The binder covered a patch of strands and loops on its target, a translation elongation factor EFTu-like domain-containing protein. The patch ran from an acidic strand near the N-terminus, across neighbouring strands, to a short loop of small residues. The structures and outcomes below were all computed, and none was measured in an experiment.

Target sequence: MVEEKIGIVEHFFTNVSVAAIKITDGELKVGDTVHFVGATTDFKQKIDSMEINRVPVQSVKPGDDVGIKVKERVREHDVVYKVPEE

Starting nanobody sequence: QVQLVESGGGLVQAGGSLRLSCAASGFGDSIGYMRWYRQAPGKEREWVAAIDWEGGGTYYADSVKGRFTISRDNAKNTVYLQMNSLKPEDTAVYYCNVISIRGGRLLGSYWGQGTQVTVSA

Co-folded model of the target and the binder:
């Protein structure tokens, strides 16, 4: 199944392993699975939590800047795709 | 209809060089990234190098930086890996990978069958 772009990584905070992601398309909810893809990046992760300005949120939409803890390093300009549910 | 064919592997003494090629067909304009991975016996597959297909930016794992060079020939849809100053720990099956992207959609991740590189002490 095709994965649709939902955002772009703007920054990676190495000390806390948090990706700052600009949401550009669609929507993303806690419990969704995303796929981080870039030149050096290729992994999927279920979203356990999201924050906007250090405040927990359950969903995000285009225009939001969201922080997500990631299990692997990501880089600026990596693209975030939403993995379709079955 | 898509196909990835690696070539150029072989046996070489430590300190030697090899050049790997990966020819991609069937992707049209959807190649986003081409990458090399490797897998040594009993180990997990690991990323080695990548090239951003349109922009030409290149990226390397720390273990190969300064020794390996990734390059491309867009006319042939072929990526190369020049491997210099080879060490026995570079021994592995090397895999070519394409990340296929079009119009903001991830179409898939595609793998070749691999080519063996063996570096003797």
């Amino acid at each position: 199944m095709v994965e649709e772009k939902i955002g772009i990584v703007e920054h990676f905070f190495t000390n806390v392993s948090v990706a700052a992601i600009k949401i550009t398309d669609g929507e993303l909810k806690v419990g969704d699975t995303v796929h981080f893809v870039g030149a050096t990046t290729d992994f999927k992760q279920k979203i356990d939590s999201m924050e906007i300005n250090r405040v927990p949120v359950q969903s995000v939409k285009p225009g939001d800047d969201v922080g997500i803890k990631v299990k692997e390093r990501v880089r600026e300009h990596d693209v975030v795709y939403k993995v379709p549910e079955e | 209809q898509v196909q990835l064919v690696e070539s150029g592997g072989g046996l070489v003494q430590a300190g030697g060089s090899l050049r790997l090629s990966c020819a991609a067909s069937g992707f049209g304009d959807s190649i986003g990234y081409m990458r090399w991975y490797r897998q040594a016996p009993g180990k997990e597959r690991e990323w080695v190098a990548a090239i951003d297909w349109e922009g030409g930016g290149t990226y390397y794992a720390d273990s190969v930086k300064g020794r390996f060079t990734i390059s491309r020939d867009n006319a042939k849809n072929t990526v190369y890996l020049q491997m210099n100053s080879l060490k026995p720990e570079d021994t592995a099956v090397y895999y070519c990978n394409v990340i296929s992207i079009r119009g903001g959609r991830l179409l898939g991740s595609y793998w070749g069958q691999g080519t063996q590189v063996t570096v003797s002490a």

Numbering is sequential along each chain and follows no antibody scheme. At the start, binder Y33, R35, W47, A50 and Y59 gathered around the target's G38–T41 loop. In the binder's CDR3, G104 and L106 formed backbone hydrogen bonds with target K5 and E3. This design was the first lead.

## Variant 1: A50Y/L106Y

Binder A50, in CDR2, rested against target A39, while L106 lay against target E3, H35 and Y81. With tyrosine at both positions, the variant ranked far worse than the starting design and was dropped. It could not be placed reliably on the target. A ring replacing the small alanine may have crowded the target loop, although the changes were not separated here.

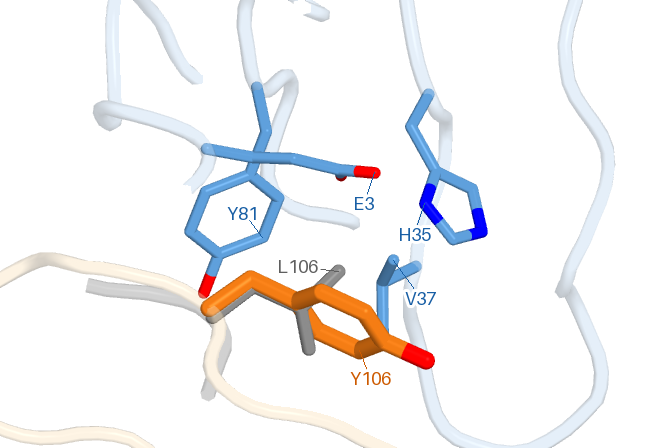
L106Y is shown beside target E3, H35, V37 and Y81, with the old side chain gray, the new one orange and target residues blue. Dashes in these pictures mark polar contacts in a single prediction; the text follows the consensus of the predictions, so the two can differ.

## Variant 2: I99E/R105K

In CDR3, I99 only grazed target V37 and D42, while R105 touched target V2 and formed a salt bridge with E4. The pair was predicted to stabilize the complex, and this variant became the current lead. K105 kept arginine's contacts, and E99 settled against target V37, though near the like charge of D42. Binder Y33 also reached V37, and binder R35 gained a hydrogen bond to the target A39 backbone. A closer fit around the loop may have outweighed the repulsion.

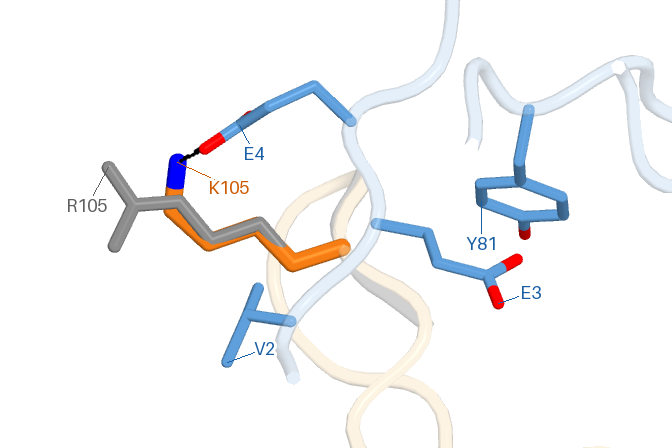
R105K is shown with target V2, E3, E4 and Y81.

## Variant 3: R35N/G104Q

R35, in CDR1, hydrogen-bonded to the target backbone at G38, A39 and T41 and formed a salt bridge with D42. Binder G104 paired with the backbone of target K5. Predicted binding was far worse than for the current lead, and no dependable pose emerged. Asparagine lacks arginine's reach and charge, and glutamine adds bulk where glycine had none, so either change could have been responsible.

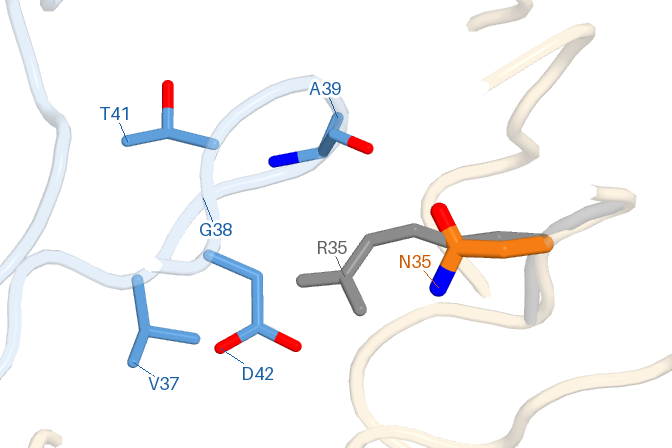
R35N is overlaid on the earlier design's pose, beside target V37, G38, A39, T41 and D42.

## Variant 4: G104W

Binder G104, the backbone partner of target K5, was now changed alone. The variant ranked far worse, and its position on the target was uncertain. Glycine fits tight spaces and adopts backbone angles that other residues resist, and pairing with the target strand may have required either property.

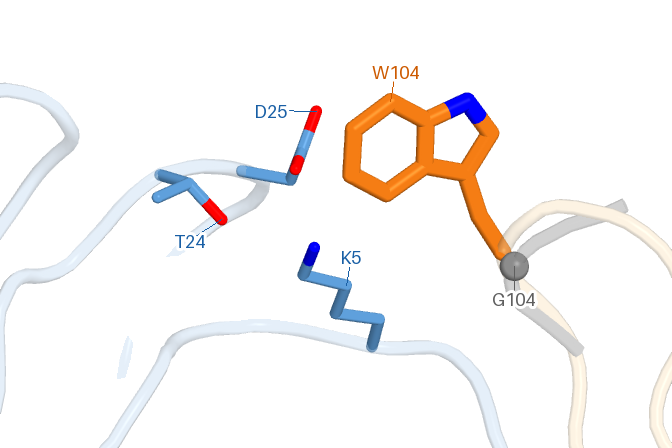
G104W appears near target K5, T24 and D25.

## Variant 5: K105R/L107G

Binder K105 and L107 both touched target V2, and K105 also paired with the charge of target E4. Together, the changes were predicted to destabilize the complex. R105 preserved the lysine's contacts and binder L106 reached target V37, but G107 made no lasting contact. Lost nonpolar packing and a more flexible CDR3 offered a plausible explanation, though the return to arginine may have contributed.

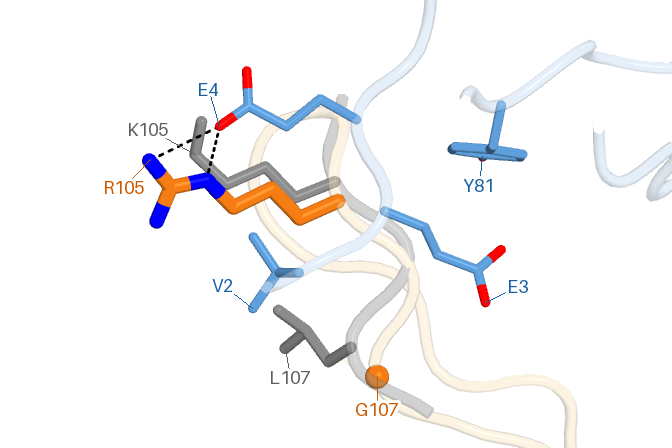
K105R/L107G is drawn with target V2, E3, E4 and Y81.

## Variant 6: R35V/G104K

Binder R35 held the target's loop backbone and D42, while binder G104 bonded to target K5. This variant was predicted to bind far worse, with no trustworthy placement. Valine's side chain cannot donate hydrogen bonds, and lysine may have met the same obstacle as tryptophan at 104. Because replacing G104 alone had already been so costly, the share due to R35V remained unknown.

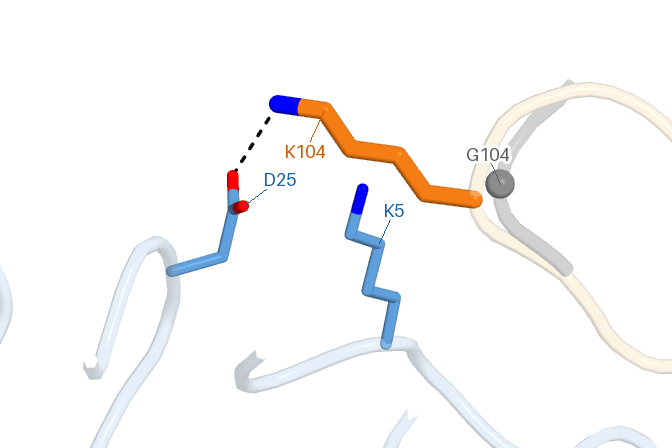
G104K is shown beside target K5 and D25.

## Variant 7: L106F/S109R

In CDR3, L106 sat against target E3, H35 and Y81, and S109 just brushed target D42. The result ranked worse than the current lead. F106 added contact with target V37 and R109 formed a salt bridge with D42, while binder E99 lost its own contact with V37. These contacts did not clearly explain the decline, a reminder that an added salt bridge need not improve a design.

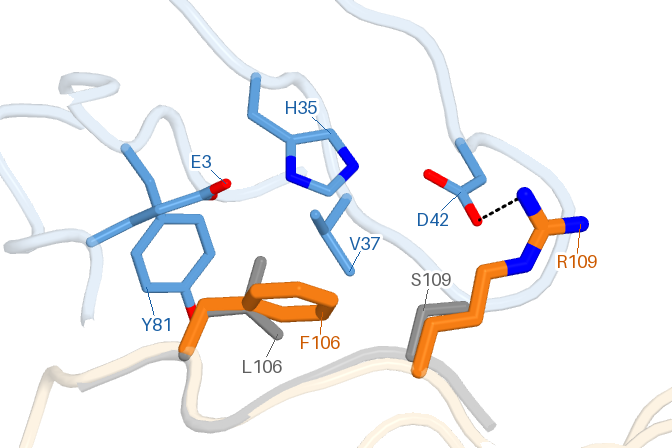
L106F/S109R appears with target E3, H35, V37, D42 and Y81.

## Variant 8: I101F

I101, in CDR3, made only glancing contact with target Y81. Phenylalanine here was predicted to destabilize the complex severely, leaving no reliable pose to inspect. The ring may have been too large for the space, or the branched isoleucine may have helped to shape CDR3. Light contact with the target did not mean that a position was free to change.

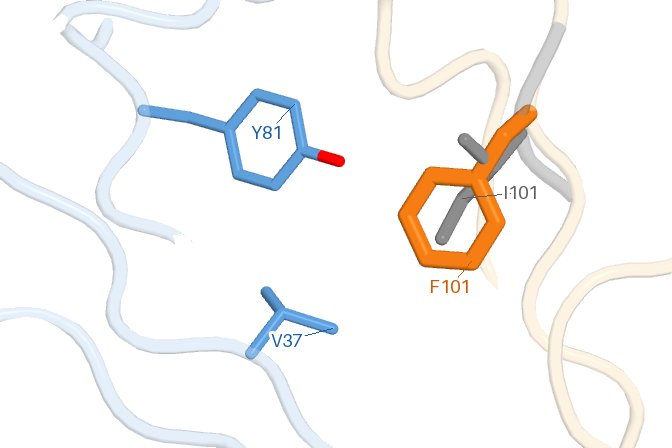
I101F is shown near target V37 and Y81.

## Variant 9: K105M/L107S

Binder K105 supplied the salt bridge to target E4, and binder L107 leaned on target V2. Modelled binding was worse. M105 still touched V2 and E4 but had no charge to offer, and S107 only skimmed target M1. Binder L106 gained contact with target V37, while binder Y59 lost target T40. Giving up the charge pair, the nonpolar contact at 107, or both probably accounted for the decline.

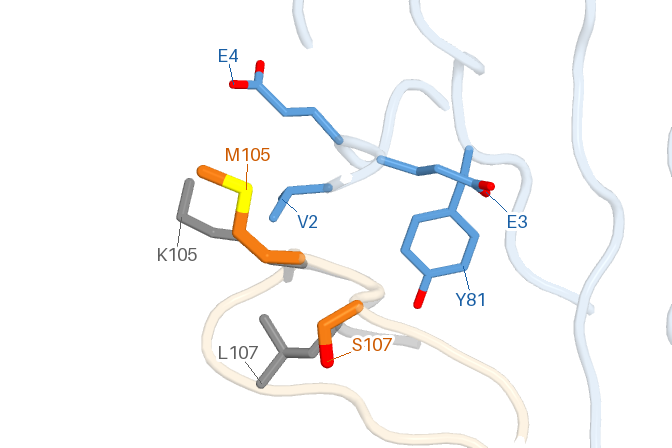
K105M/L107S is drawn beside target V2, E3, E4 and Y81.

## Variant 10: Y59E/L106A

Y59, in CDR2, covered target A39 and T40, and binder L106 lay against target E3, H35 and Y81. The variant ranked far worse. E59 still touched both loop residues, while A106 kept its backbone hydrogen bond but packed only against Y81. Alanine probably left this surface underfilled, and exchanging a ring for a charge at 59 may have added to the cost.

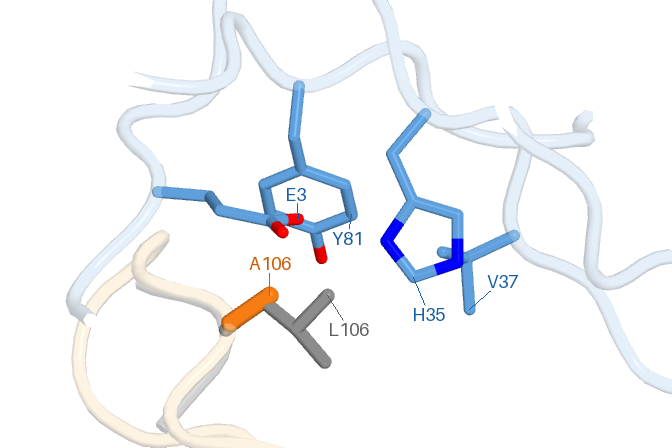
L106A is shown with target E3, H35, V37 and Y81.

## Variant 11: E99P/L106V

Binder E99 touched target V37 close to D42, while binder L106 spanned target E3, H35 and Y81. The prediction was for far worse binding, and the arrangement of the complex was unresolved. Proline restricts the backbone, and valine is shorter than leucine and branches earlier, so either might have disturbed the fit of CDR3.

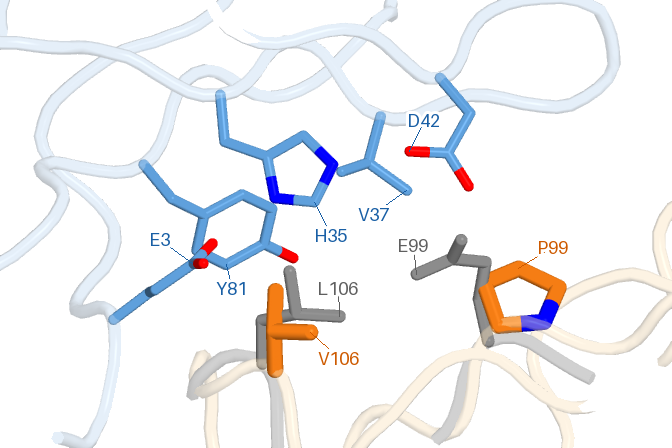
E99P/L106V appears beside target E3, H35, V37, D42 and Y81.

## Variant 12: L106Y

Binder L106, in contact with target E3, H35 and Y81, was the only residue changed. Tyrosine was predicted to stabilize the complex and joined I99E/R105K in the current lead. Y106 retained the backbone bond and leucine's packing partners and extended to target V37, suggesting that the ring filled this surface more fully. This pointed to A50Y as the likelier problem in variant 1, although the lead had since changed.

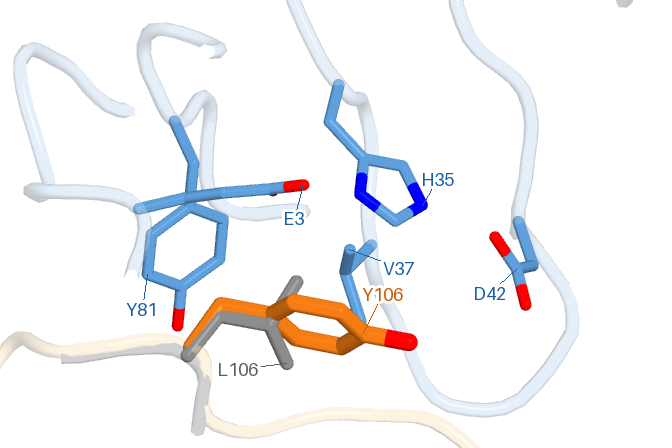
L106Y is drawn with target E3, H35, V37, D42 and Y81.

## Variant 13: E99R/K105H

Binder E99 lay on target V37 near the negative D42, and binder K105 touched target V2 and paired with E4. The variant ranked far worse and could not be positioned with confidence. Arginine might seem a natural partner for D42, but its length may have been hard to accommodate. Histidine, shorter than lysine and mostly neutral, would also be a poor partner for E4.

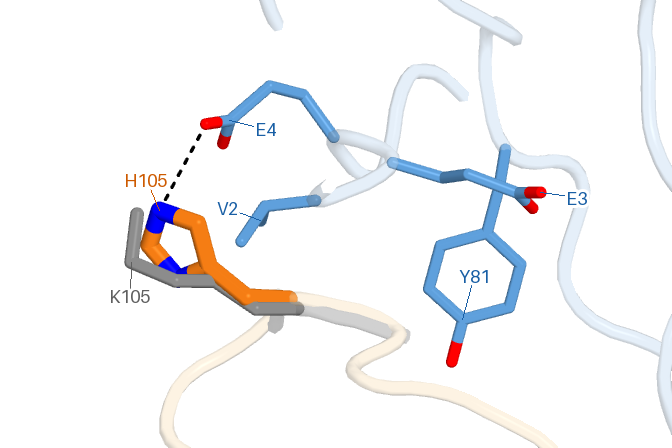
K105H is shown near target V2, E3, E4 and Y81.

## Variant 14: Y59R/Y106N

Two binder tyrosines were replaced: Y59, over target A39 and T40, and Y106, over target E3, H35, V37 and Y81. The changes were predicted to destabilize the complex. R59 kept the loop contacts but approached the positive target R75. N106 lost H35 and V37, and binder R35 lost its bond to target T41. Both charge repulsion and reduced packing were plausible causes.

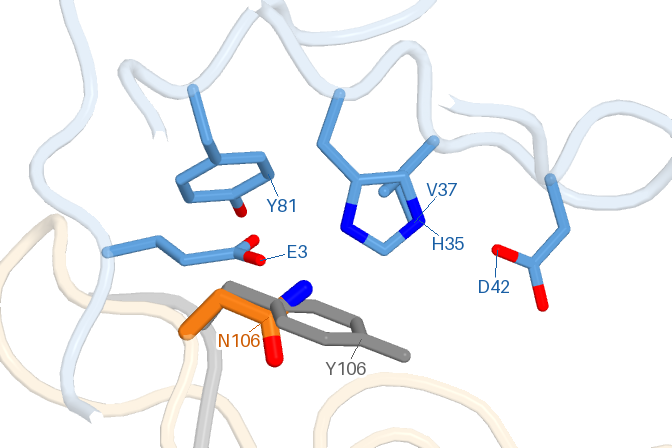
Y106N appears with target E3, H35, V37, D42 and Y81.

## Variant 15: R102K

R102, in CDR3, had no persistent contact with the target. The ranking was essentially unchanged, and the current lead kept its arginine. K102 did not engage the target either, so exchanging one positive side chain for another probably left the interface undisturbed.

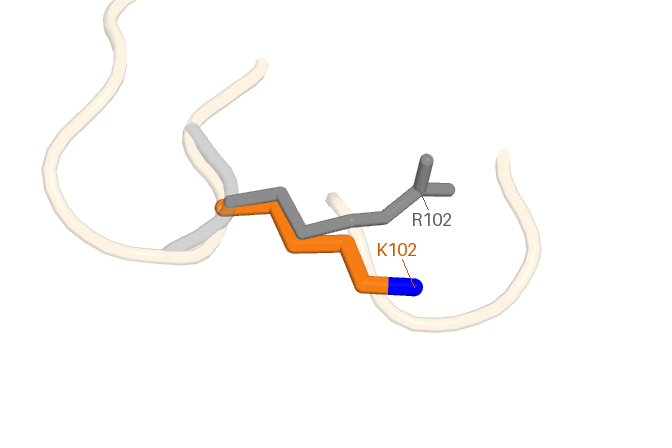
R102K is shown with no target residue close enough to draw.

## Variant 16: A50S/L107F

Binder A50 touched target A39, and binder L107 touched target V2. This variant was predicted to bind better, and both changes entered the current lead. S50 stayed against A39 and added a hydrogen bond to its backbone, while F107 remained on V2. Binder Y33 and Y59 lost contact with target V37 and T40, respectively. The small hydroxyl, the broader nonpolar ring, or both may have more than compensated.

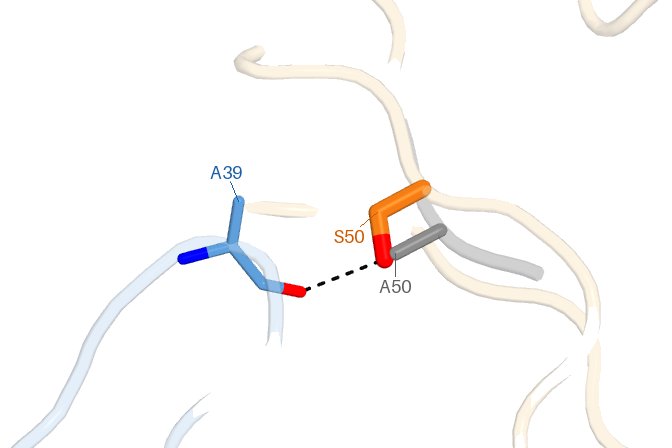
A50S is drawn beside target A39.

## Variant 17: Y33W/K105R

Y33, in CDR1, lay against target G38 and A39, while binder K105 touched target V2 and formed a salt bridge with E4. The variant ranked about level with the current lead and was not adopted. W33 covered the same residues, and R105 touched V2 and E4 without the salt bridge. Both positions seemed to tolerate a similar side chain, though opposing effects could have cancelled.

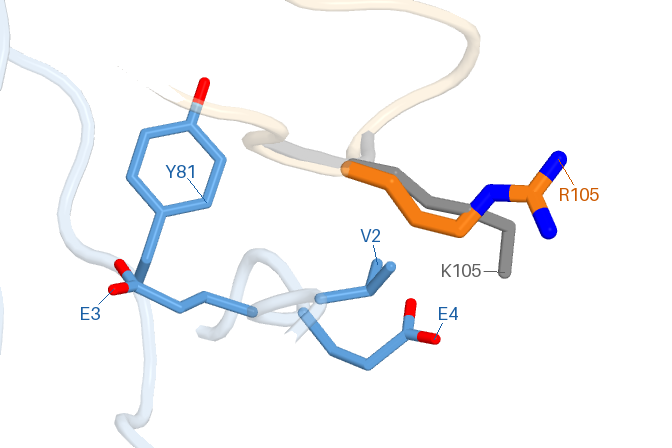
K105R is shown with target V2, E3, E4 and Y81.

## Variant 18: S50T/E99Y

Binder S50 hydrogen-bonded to target A39, and binder E99 rested on target V37 near D42. The pair ranked worse. T50 kept serine's contacts, Y99 touched V37 and hydrogen-bonded to D42, and binder Y59 regained target T40. However, binder R35 lost its bond to target T41, and binder Y106 lost V37. The larger side chains may have gained local contacts by displacing their neighbours.

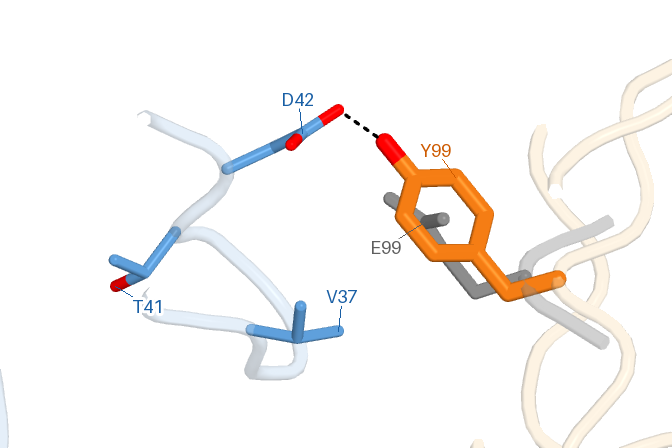
E99Y appears beside target V37, T41 and D42.

## What this target wants from a binder

The best design was variant 16, which carried A50S/I99E/R105K/L106Y/L107F and ranked far better than the start, with a confidently modelled interface.

Final sequence: QVQLVESGGGLVQAGGSLRLSCAASGFGDSIGYMRWYRQAPGKEREWVASIDWEGGGTYYADSVKGRFTISRDNAKNTVYLQMNSLKPEDTAVYYCNVESIRGGKYFGSYWGQGTQVTVSA

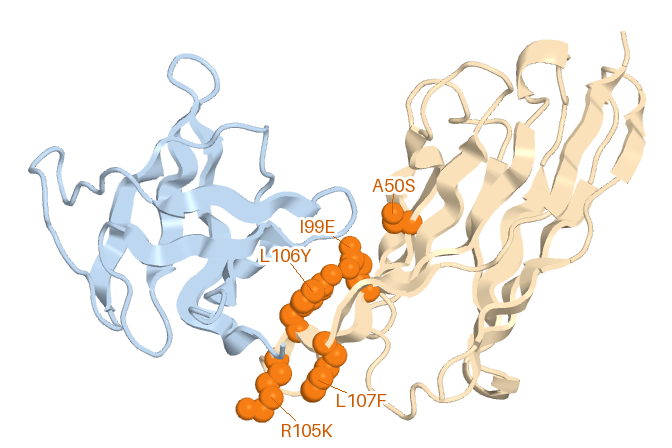
The whole final complex is shown with the target pale blue, the binder pale orange and the side chains that differ from the start as orange spheres.

Along the target's N-terminal strand, the predictions favored backbone pairing through binder positions 104 and 106, with glycine at 104. Tyrosine at 106, spanning target E3, H35, V37 and Y81, was the only improvement isolated by a single change. The better designs also had a long, positive side chain at 105 near target E4 and a large nonpolar one at 107 against target V2.

Around the target's G38–T41 loop, the predictions favored binder R35 bonding to the backbone, aromatic residues at 33, 47 and 59, and a small residue such as serine at 50. Glutamate at 99 was accommodated on target V37 despite nearby D42. These preferences were less certain, since binder W47 was never varied and the others changed only in pairs.

The predictions argued most directly against added bulk at binder positions 101 and 104. Paired changes also cautioned against replacing R35, placing a ring at 50, putting a charge at 59, or shrinking 106 or 107. Variants that gained a bond to target D42 while losing contacts elsewhere ranked worse, so the favored designs were those that fitted the strand and the loop together.